# Shaping a minibinder against a Helicobacter pylori Fic protein

A methionine projects from a helix of the target, a Fic family protein from Helicobacter pylori, and every helix of the 63-residue starting binder leans against it. The structures and binding outcomes described here are computed predictions, and none has been measured in the laboratory.

Target sequence: MNFLLPNKGVFKTTDNTILGASFETTPHFQVPMAMKEWCDNLNYKMKTLQDKEEKLKAILEQHILFERIHLFSDGNGRVGRMLIFYNTLEQNLIPFVITKEQKEAYIKALDTRNTESLYQLAKVSQEFELTRIQGQMVLNKNKP

Starting binder: FEYSDSLKEIIKAMRDFLKKYFNGGGKDFDEDFDKLVEEVEDIAKKGGLEFLFDFFDFLDWDY

In silico complex, binder last:
């Protein structure tokens, strides 16, 4: 994802908190370095991982870390979730939706930094979406 | 997977939004995000991708 070159002008200039979270977000003065490392790690993993499931785990782990950095004064959740969708599609993975019924488990996974539990939620969703994707997103009906 | 033209347009619109926002181009995130959602929903409807509306709802969670 080479186009993500965060400008320090978009970073929070004071510390923030996530209401109800059990963790502290990255202090504002550390955000530039944290975001550079985050972008470099994401780009490296997306370029070098070959296995689809390892790519998905990496996308989800990076999502959890992104939200814990909490670089913006507002919009962190929406941007972070958009990055999941974008990276999933860019890597030719099956997209997924965290359902309303899964929302509490999703929030808990973020709060506890639990990549494996988030990955399991995503896998359940991917299996459900596979039939819909083949029927609606794929124009070539002869795909293997 | 081989993606439809409409899905490719959605991916591009999201990429352009992310690039603009991260590079310091956006001044009003809420307004810019709402415009993006409207754009991608319109593309999805025209392209028969309405199943993505659940995903757009997930994007827009207030969290």
């Amino acid at each position: 994802m080479n186009f993500l070159l965060p400008n320090k002008g978009v970073f929070k200039t004071t510390d923030n908190t996530i209401l109800g979270a059990s963790f502290e977000t990255t202090p504002h003065f550390q955000v530039p370095m944290a975001m550079k490392e985050w972008c470099d790690n994401l780009n490296y993993k997306m370029k070098t991982l070959q296995d689809k499931e390892e790519k998905l785990k990496a996308i989800l782990e990076q999502h959890i870390l992104f939200e814990r950095i909490h670089l913006f004064s507002d919009g962190n959740g929406r941007v972070g979730r958009m990055l999941i969708f974008y990276n999933t599609l860019e890597q030719n993975l099956i997209p997924f939706v965290i359902t309303k019924e899964q929302k509490e488990a999703y929030i808990k996974a973020l709060d506890t930094r639990n990549t494996e539990s988030l990955y399991q939620l995503a896998k359940v969703s991917q299996e459900f979406e596979l039939t819909r994707i083949q029927g609606q997103m794929v124009l070539n009906k002869n795909k293997p | 997977f081989e993606y439809s033209d409409s899905l490719k347009e959605i991916i591009k619109a999201m990429r352009d939004f992310l690039k603009k926002y991260f590079n310091g181009g956006g001044k009003d995130f809420d307004e810019d995000f709402d415009k993006l959602v409207e754009e991608v929903e319109d593309i999805a409807k025209k392209g028969g991708l309405e199943f993505l509306f659940d995903f757009f709802d997930f994007l827009d969670w207030d969290y």

Each step mutates the parent sequence, meaning the best design so far. Numbered positions always belong to the binder.

## Helices 1 and 3

Q: Binder L7 rests against target L89. What follows from L to M at position 7?

A: Predicted affinity holds about steady, and the parent sequence stays. The methionine lies against target F85 instead, apparently trading one hydrophobic contact for a comparable one.

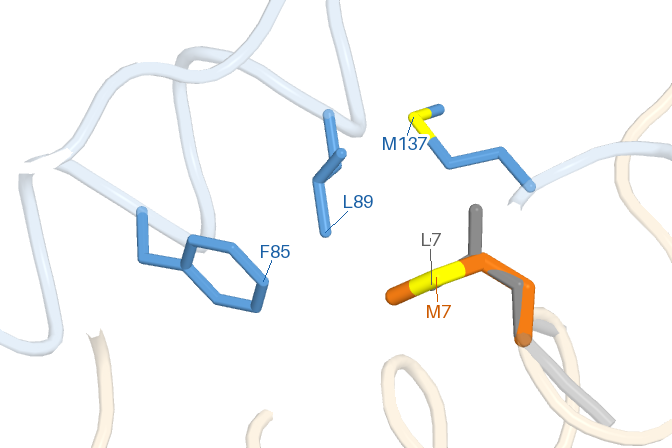
L to M at position 7, with the old side chain gray, the new one orange, and target F85, L89 and M137 blue. Here and below, any dashes link polar atoms that lie close in one sampled model; the text follows the consensus of the predictions, so the two can differ.

Q: Binder D54 only grazes target V97 and R132. How does D to S at position 54 fare?

A: The modelled interface is about as good as before, so the mutation is dropped. Serine forms a hydrogen bond to target R132, which may gain little over bonding to water.

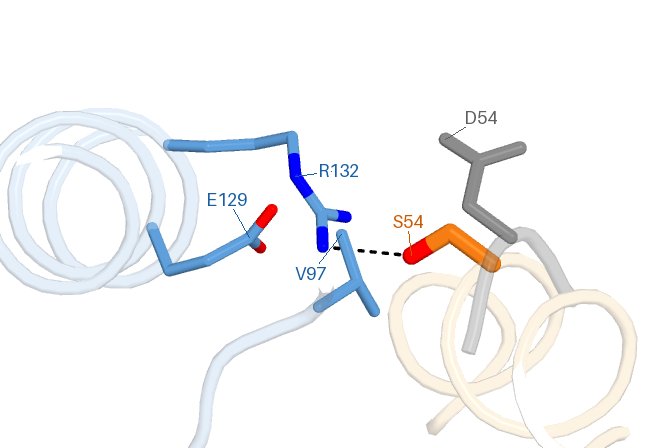
D to S at position 54, beside target V97, E129 and R132.

Q: Binder M14 touches target M82 and F85, while binder D54 skims target V97 and R132. What comes of M to L at position 14 with D to H at position 54?

A: Predicted affinity increases, and both mutations enter the parent sequence. Leucine keeps the old partners and adds target Y86. Histidine lies against target R132 and hydrogen-bonds to it and to E129. Fuller hydrophobic packing or the new polar links could be responsible, and this step cannot separate them.

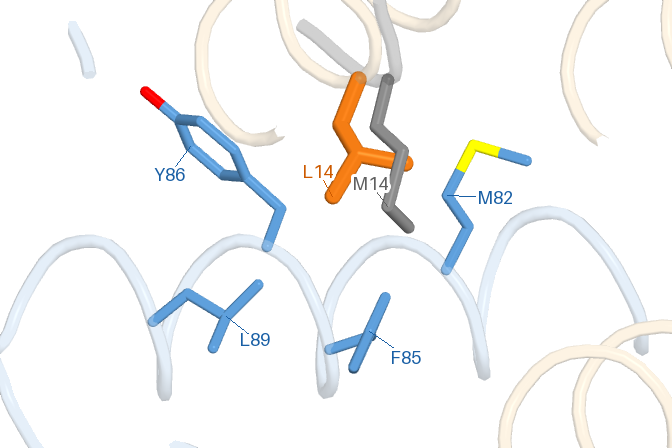
M to L at position 14, among target M82, F85, Y86 and L89.

## Around the target's central helix

Q: Binder L18 nestles among target F3, M82, L83 and Y86. What does L to F at position 18 do?

A: The modelled interface deteriorates, and leucine stays. The ring still meets target M82, L83 and Y86, but not F3. Binder F17 leaves target M82, and binder F22 loses target P6 and its backbone hydrogen bond with N7. In these surroundings, the extra bulk probably displaces its neighbors.

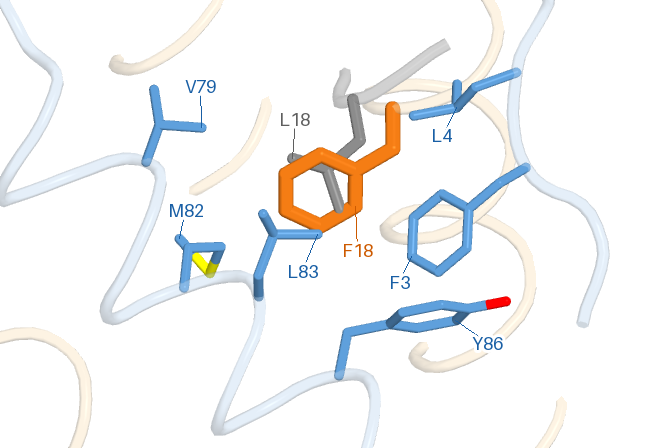
L to F at position 18, with target F3, L4, V79, M82, L83 and Y86.

Q: This step combines Y to T at position 3 with F to L at position 33. The tyrosine has no lasting target contact, and the phenylalanine covers target R78 and M82. What happens?

A: Predicted affinity decreases, so neither is kept. Threonine hydrogen-bonds to target N92, but leucine hardly reaches R78 or M82. Lost packing at position 33 is a plausible cause, although that mutation is not isolated.

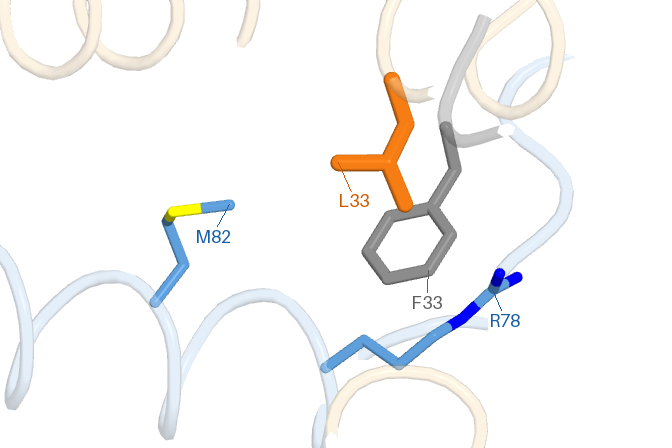
F to L at position 33, facing target R78 and M82.

Q: Binder I11 contacts target Y86, L89 and E90, and binder N23 brushes target L5, N7 and V10. What is the effect of I to Y at position 11 with N to S at position 23?

A: There is little change in predicted affinity, and the parent sequence stands. Tyrosine keeps those partners and adds a hydrogen bond to target E90, while serine just skims target N7. Binder R15 loses its hydrogen bond to target Y86, so gains and losses may cancel.

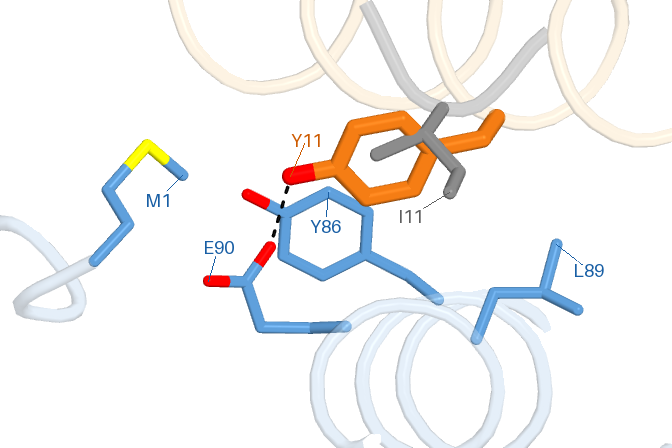
I to Y at position 11, near target M1, Y86, L89 and E90.

## Helix 3 and the loop around target V97

Q: Binder G24 lies at the fringe of target V10. Binder F58 presses on target R81, V97 and I98, with a backbone hydrogen bond to R81. What results from G to N at position 24 with F to R at position 58?

A: The modelled interface improves, and both mutations are carried forward. Asparagine finds no stable partner, and arginine lies along target T99. Binder W61 gains contact with target K100 and a hydrogen bond to the backbone of I98. Removing the ring may let the binder's tail settle against this loop, but neither mutation can be credited alone.

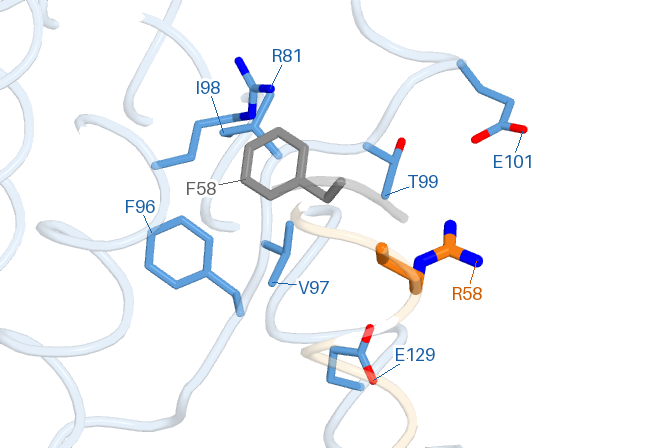
F to R at position 58, with target R81, V97, I98, T99 and E129 among the residues drawn.

Q: Binder F55 sits among target F85, P95, F96, V97 and E129. How does the model respond to F to I at position 55?

A: Predicted affinity increases, and isoleucine joins the parent sequence. It touches the same residues, so its own contacts do not explain the gain. A smaller, branched side chain may seat the helix better, as binder L52 now reaches target P95.

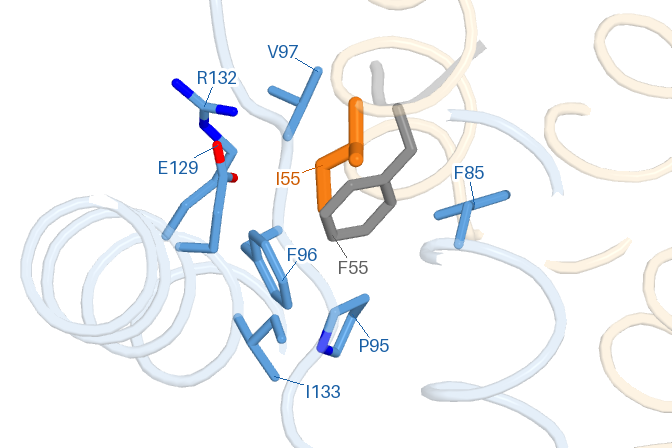
F to I at position 55, surrounded by target F85, P95, F96, V97, E129, R132 and I133.

## The hydrophobic core and the binder's tail

Q: Binder L18 touches target M82, L83 and Y86. Binder Y63 fills a pocket that includes target I18, Y106, I107 and L110, and hydrogen-bonds to E67 and H70. What follows from L to F at position 18 with Y to F at position 63?

A: The pair decreases predicted affinity and is discarded. Binder F18 adds target F3 and V79, while binder F63, lacking the hydroxyl, loses both hydrogen bonds and some packing. Since the mutation at position 18 was unfavorable alone, the missing hydroxyl need not be the cause.

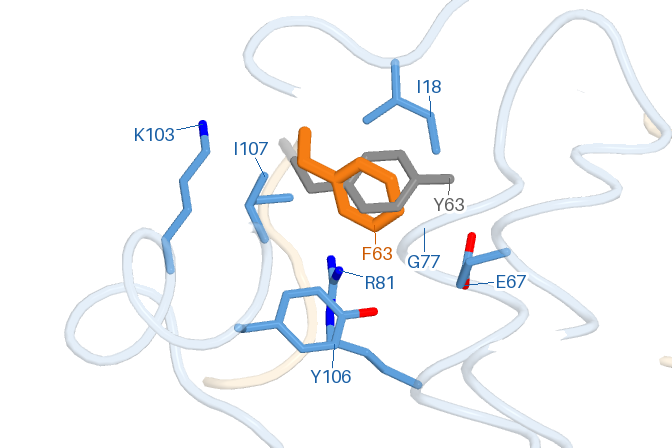
Y to F at position 63, with target I18, E67, G77, Y106 and I107 among its surroundings.

Q: Binder F33 leans on target M82. What about F to M at position 33?

A: The modelled interface deteriorates, so phenylalanine remains. Methionine still reaches target M82, but the salt bridge from binder D30 to target R78 disappears. A rigid ring may brace this region better than an aliphatic chain can.

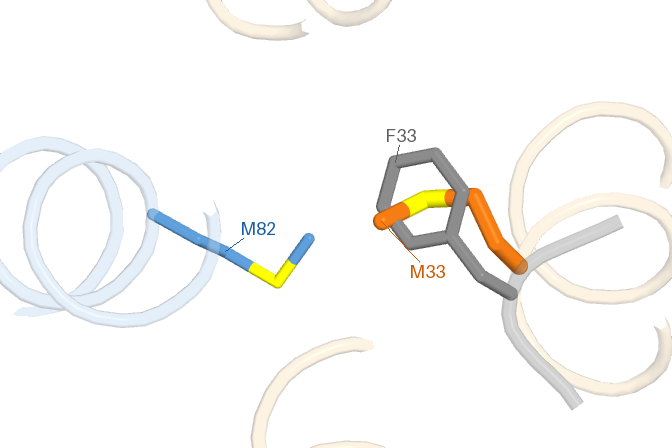
F to M at position 33, opposite target M82.

Q: Binder F22 contacts target F3, P6 and F72 and shares a backbone hydrogen bond with N7. Binder L59 contacts target M82, F85 and V97, and its backbone bonds to R81. What do F to E at position 22 and L to F at position 59 produce?

A: Predicted affinity decreases sharply, and both are rejected. Glutamate gives up all the ring's contacts and touches only target L4. Binder F59 keeps the leucine's interactions and adds packing against target R81. A charge in a hydrophobic patch could be costly, as could crowding at position 59.

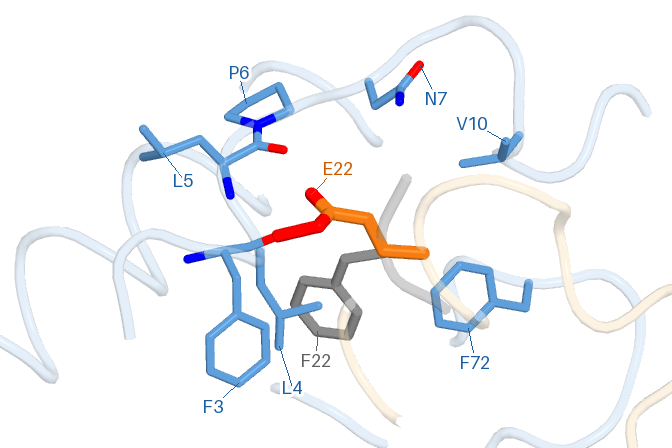
F to E at position 22, beside target F3, L4, L5, P6, N7, V10 and F72.

Q: Binder G25 is just within reach of target V10 and F72, and binder Y63 occupies its pocket, bonded to target E67 and H70. How does G to S at position 25 with Y to F at position 63 turn out?

A: Predicted affinity is about level, leaving the parent sequence in place. Serine settles against target V10 and F72, while phenylalanine stays in the pocket without the hydrogen bonds. Either those bonds are worth little or the serine makes up for them.

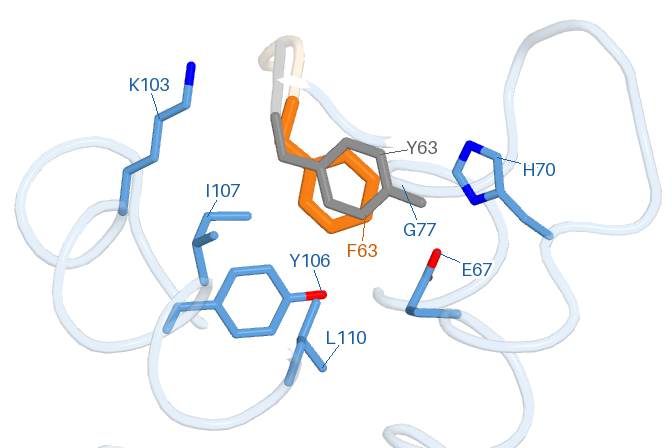
Y to F at position 63, among target E67, H70, G77, K103, Y106, I107 and L110.

## The stretch around target F72 and R78

Q: Binder D30 forms a salt bridge with target R78. What is the result of D to E at position 30?

A: The modelled interface is no better or worse to speak of, and aspartate stays. Glutamate preserves the bridge, though it nears the like charge of target D74. Either acid seems to serve.

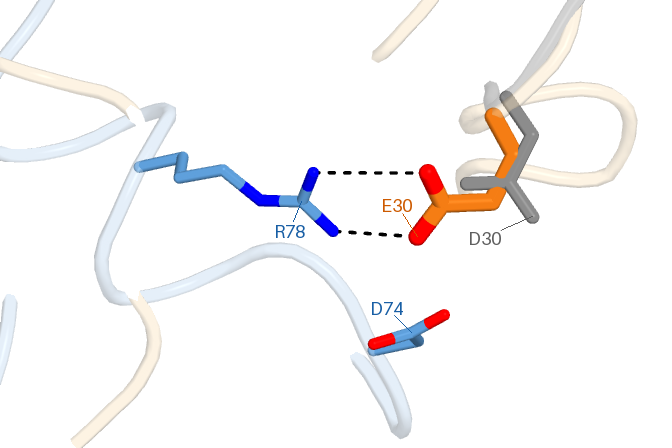
D to E at position 30, near target D74 and R78.

Q: Binder L18 meets target M82, L83 and Y86. Binder Y21 lies on target F72 and V79 and hydrogen-bonds to the backbone of D74. What happens with L to F at position 18 and Y to V at position 21?

A: Predicted affinity hardly moves, and the pair is not adopted. Phenylalanine keeps the leucine's partners, while valine retains only target F72. Positions 18 and 21 are about a helical turn apart, so shrinking one may make room for a ring that was unfavorable in earlier steps.

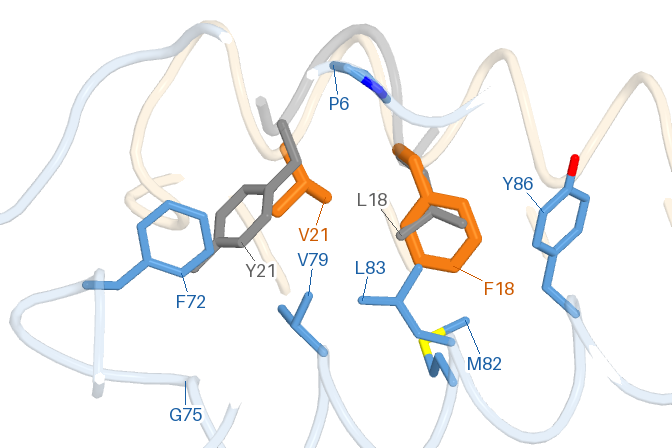
L to F at position 18 and Y to V at position 21, with target P6, F72, G75, V79, M82, L83 and Y86.

Q: Binder I11 touches target Y86 and L89, and binder F22 engages target F3, P6, N7 and F72. Where do I to M at position 11 and F to L at position 22 lead?

A: They leave predicted affinity roughly unchanged and are set aside. Methionine adds target E90, and leucine holds no consistent contact. Unless methionine compensates, the ring at position 22 is dispensable, which suggests that the earlier drop came from the glutamate's charge or from binder F59.

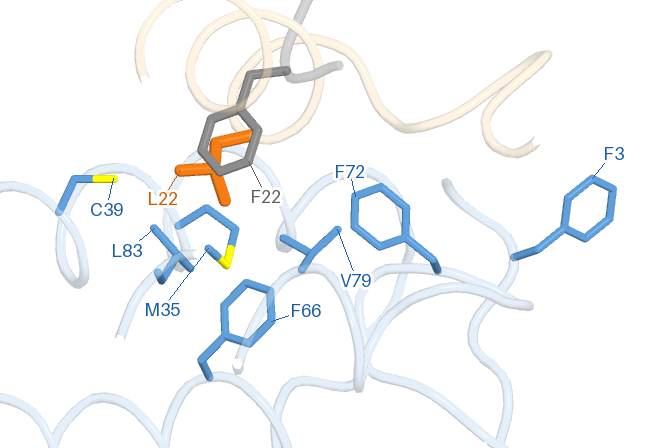
F to L at position 22, with target F3, F66, F72, V79 and L83 among the residues shown.

Q: Binder D30 pairs with target R78, and binder F33 rests on target M82. What comes of D to V at position 30 with F to L at position 33?

A: The modelled interface deteriorates severely, and the parent sequence is retained. Valine cannot form the salt bridge, and leucine scarcely meets target M82. Helix 2 probably loses two supports at once, and a new bridge from binder D62 to target R78 does not rescue the design.

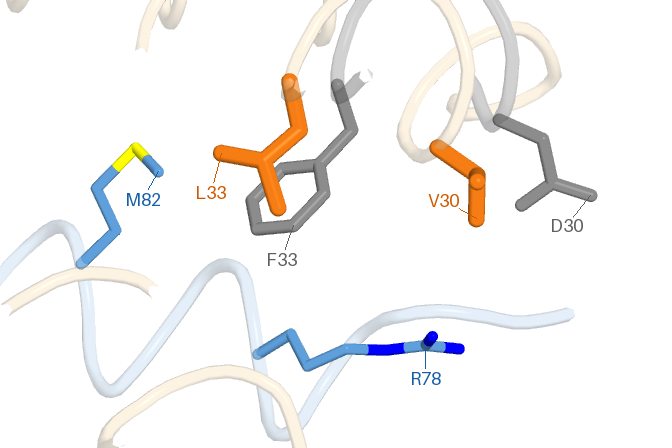
D to V at position 30 and F to L at position 33, facing target R78 and M82.

## The edges of the interface

Q: Binder R15 lies against target M1 and Y86 and hydrogen-bonds to the latter. What does R to E at position 15 do?

A: Predicted affinity decreases, so arginine stays. Glutamate still touches target Y86 but loses the hydrogen bond and the contact with M1. Its shorter reach may be to blame, as may its negative charge near target E90.

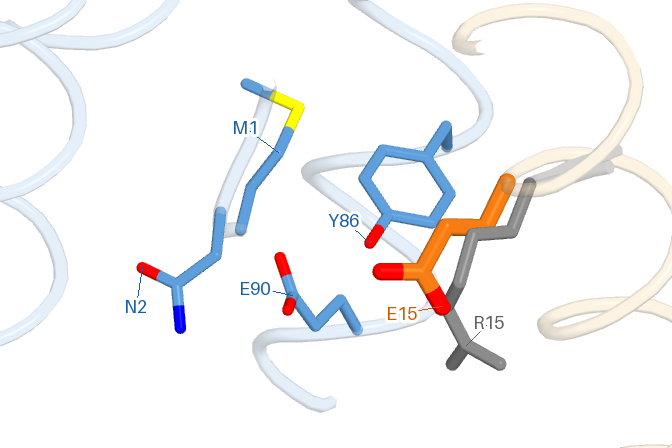
R to E at position 15, near target M1, N2, Y86 and E90.

Q: Binder N23 lightly brushes target N7 and V10, and binder F51 contacts target I133. How does N to I at position 23 with F to I at position 51 fare?

A: A large decrease in predicted affinity rules the pair out. Binder I23 has no lasting partner, while binder I51 touches target I133 and Q136 and makes a backbone hydrogen bond to R132. These local contacts do not explain the loss. Helix 1 may shift, since binder I11 leaves target Y86 and binder L18 leaves target M82.

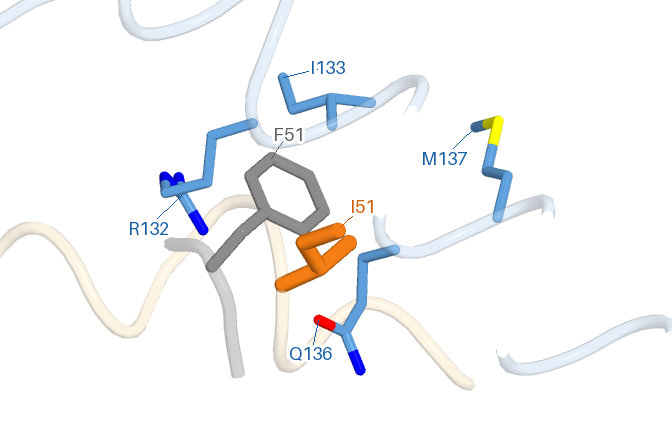
F to I at position 51, beside target R132, I133, Q136 and M137.

## The whole interface

The best design carries M to L at position 14, G to N at position 24, D to H at position 54, F to I at position 55 and F to R at position 58. Its modelled interface is far better than the starting one and is predicted with confidence.

Final binder: FEYSDSLKEIIKALRDFLKKYFNNGGKDFDEDFDKLVEEVEDIAKKGGLEFLFHIFDRLDWDY

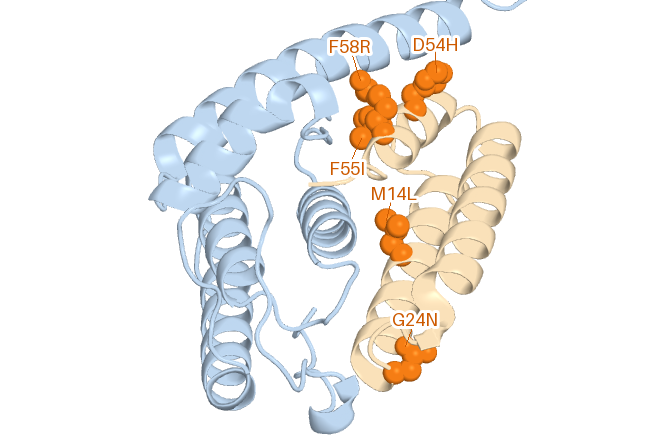
The final complex, with the target pale blue, the binder pale orange and the side chains that differ from the start as orange spheres.

The predictions favor hydrophobic cover over target M82, F85 and Y86, with leucines at positions 14, 18 and 59 and phenylalanine at position 33. Beside target P95 and V97, they prefer isoleucine to phenylalanine at position 55, the only gain traced to a single mutation. In the tail, binder W61 lies along target I98 to K100, and an aromatic ring at position 63 fills the pocket by target Y106 and I107.

Around this core, the predictions favor arginine at position 15 against target Y86 and an acid at position 30 facing target R78. Positions 7 and 11 appear tolerant of other large, uncharged side chains.

They disfavor replacing the ring at position 33, reversing the charge at position 15, and enlarging position 18 without making room nearby. The largest predicted losses come from pairs whose members cannot be judged separately: binder E22 with F59, V30 with L33, and I23 with I51.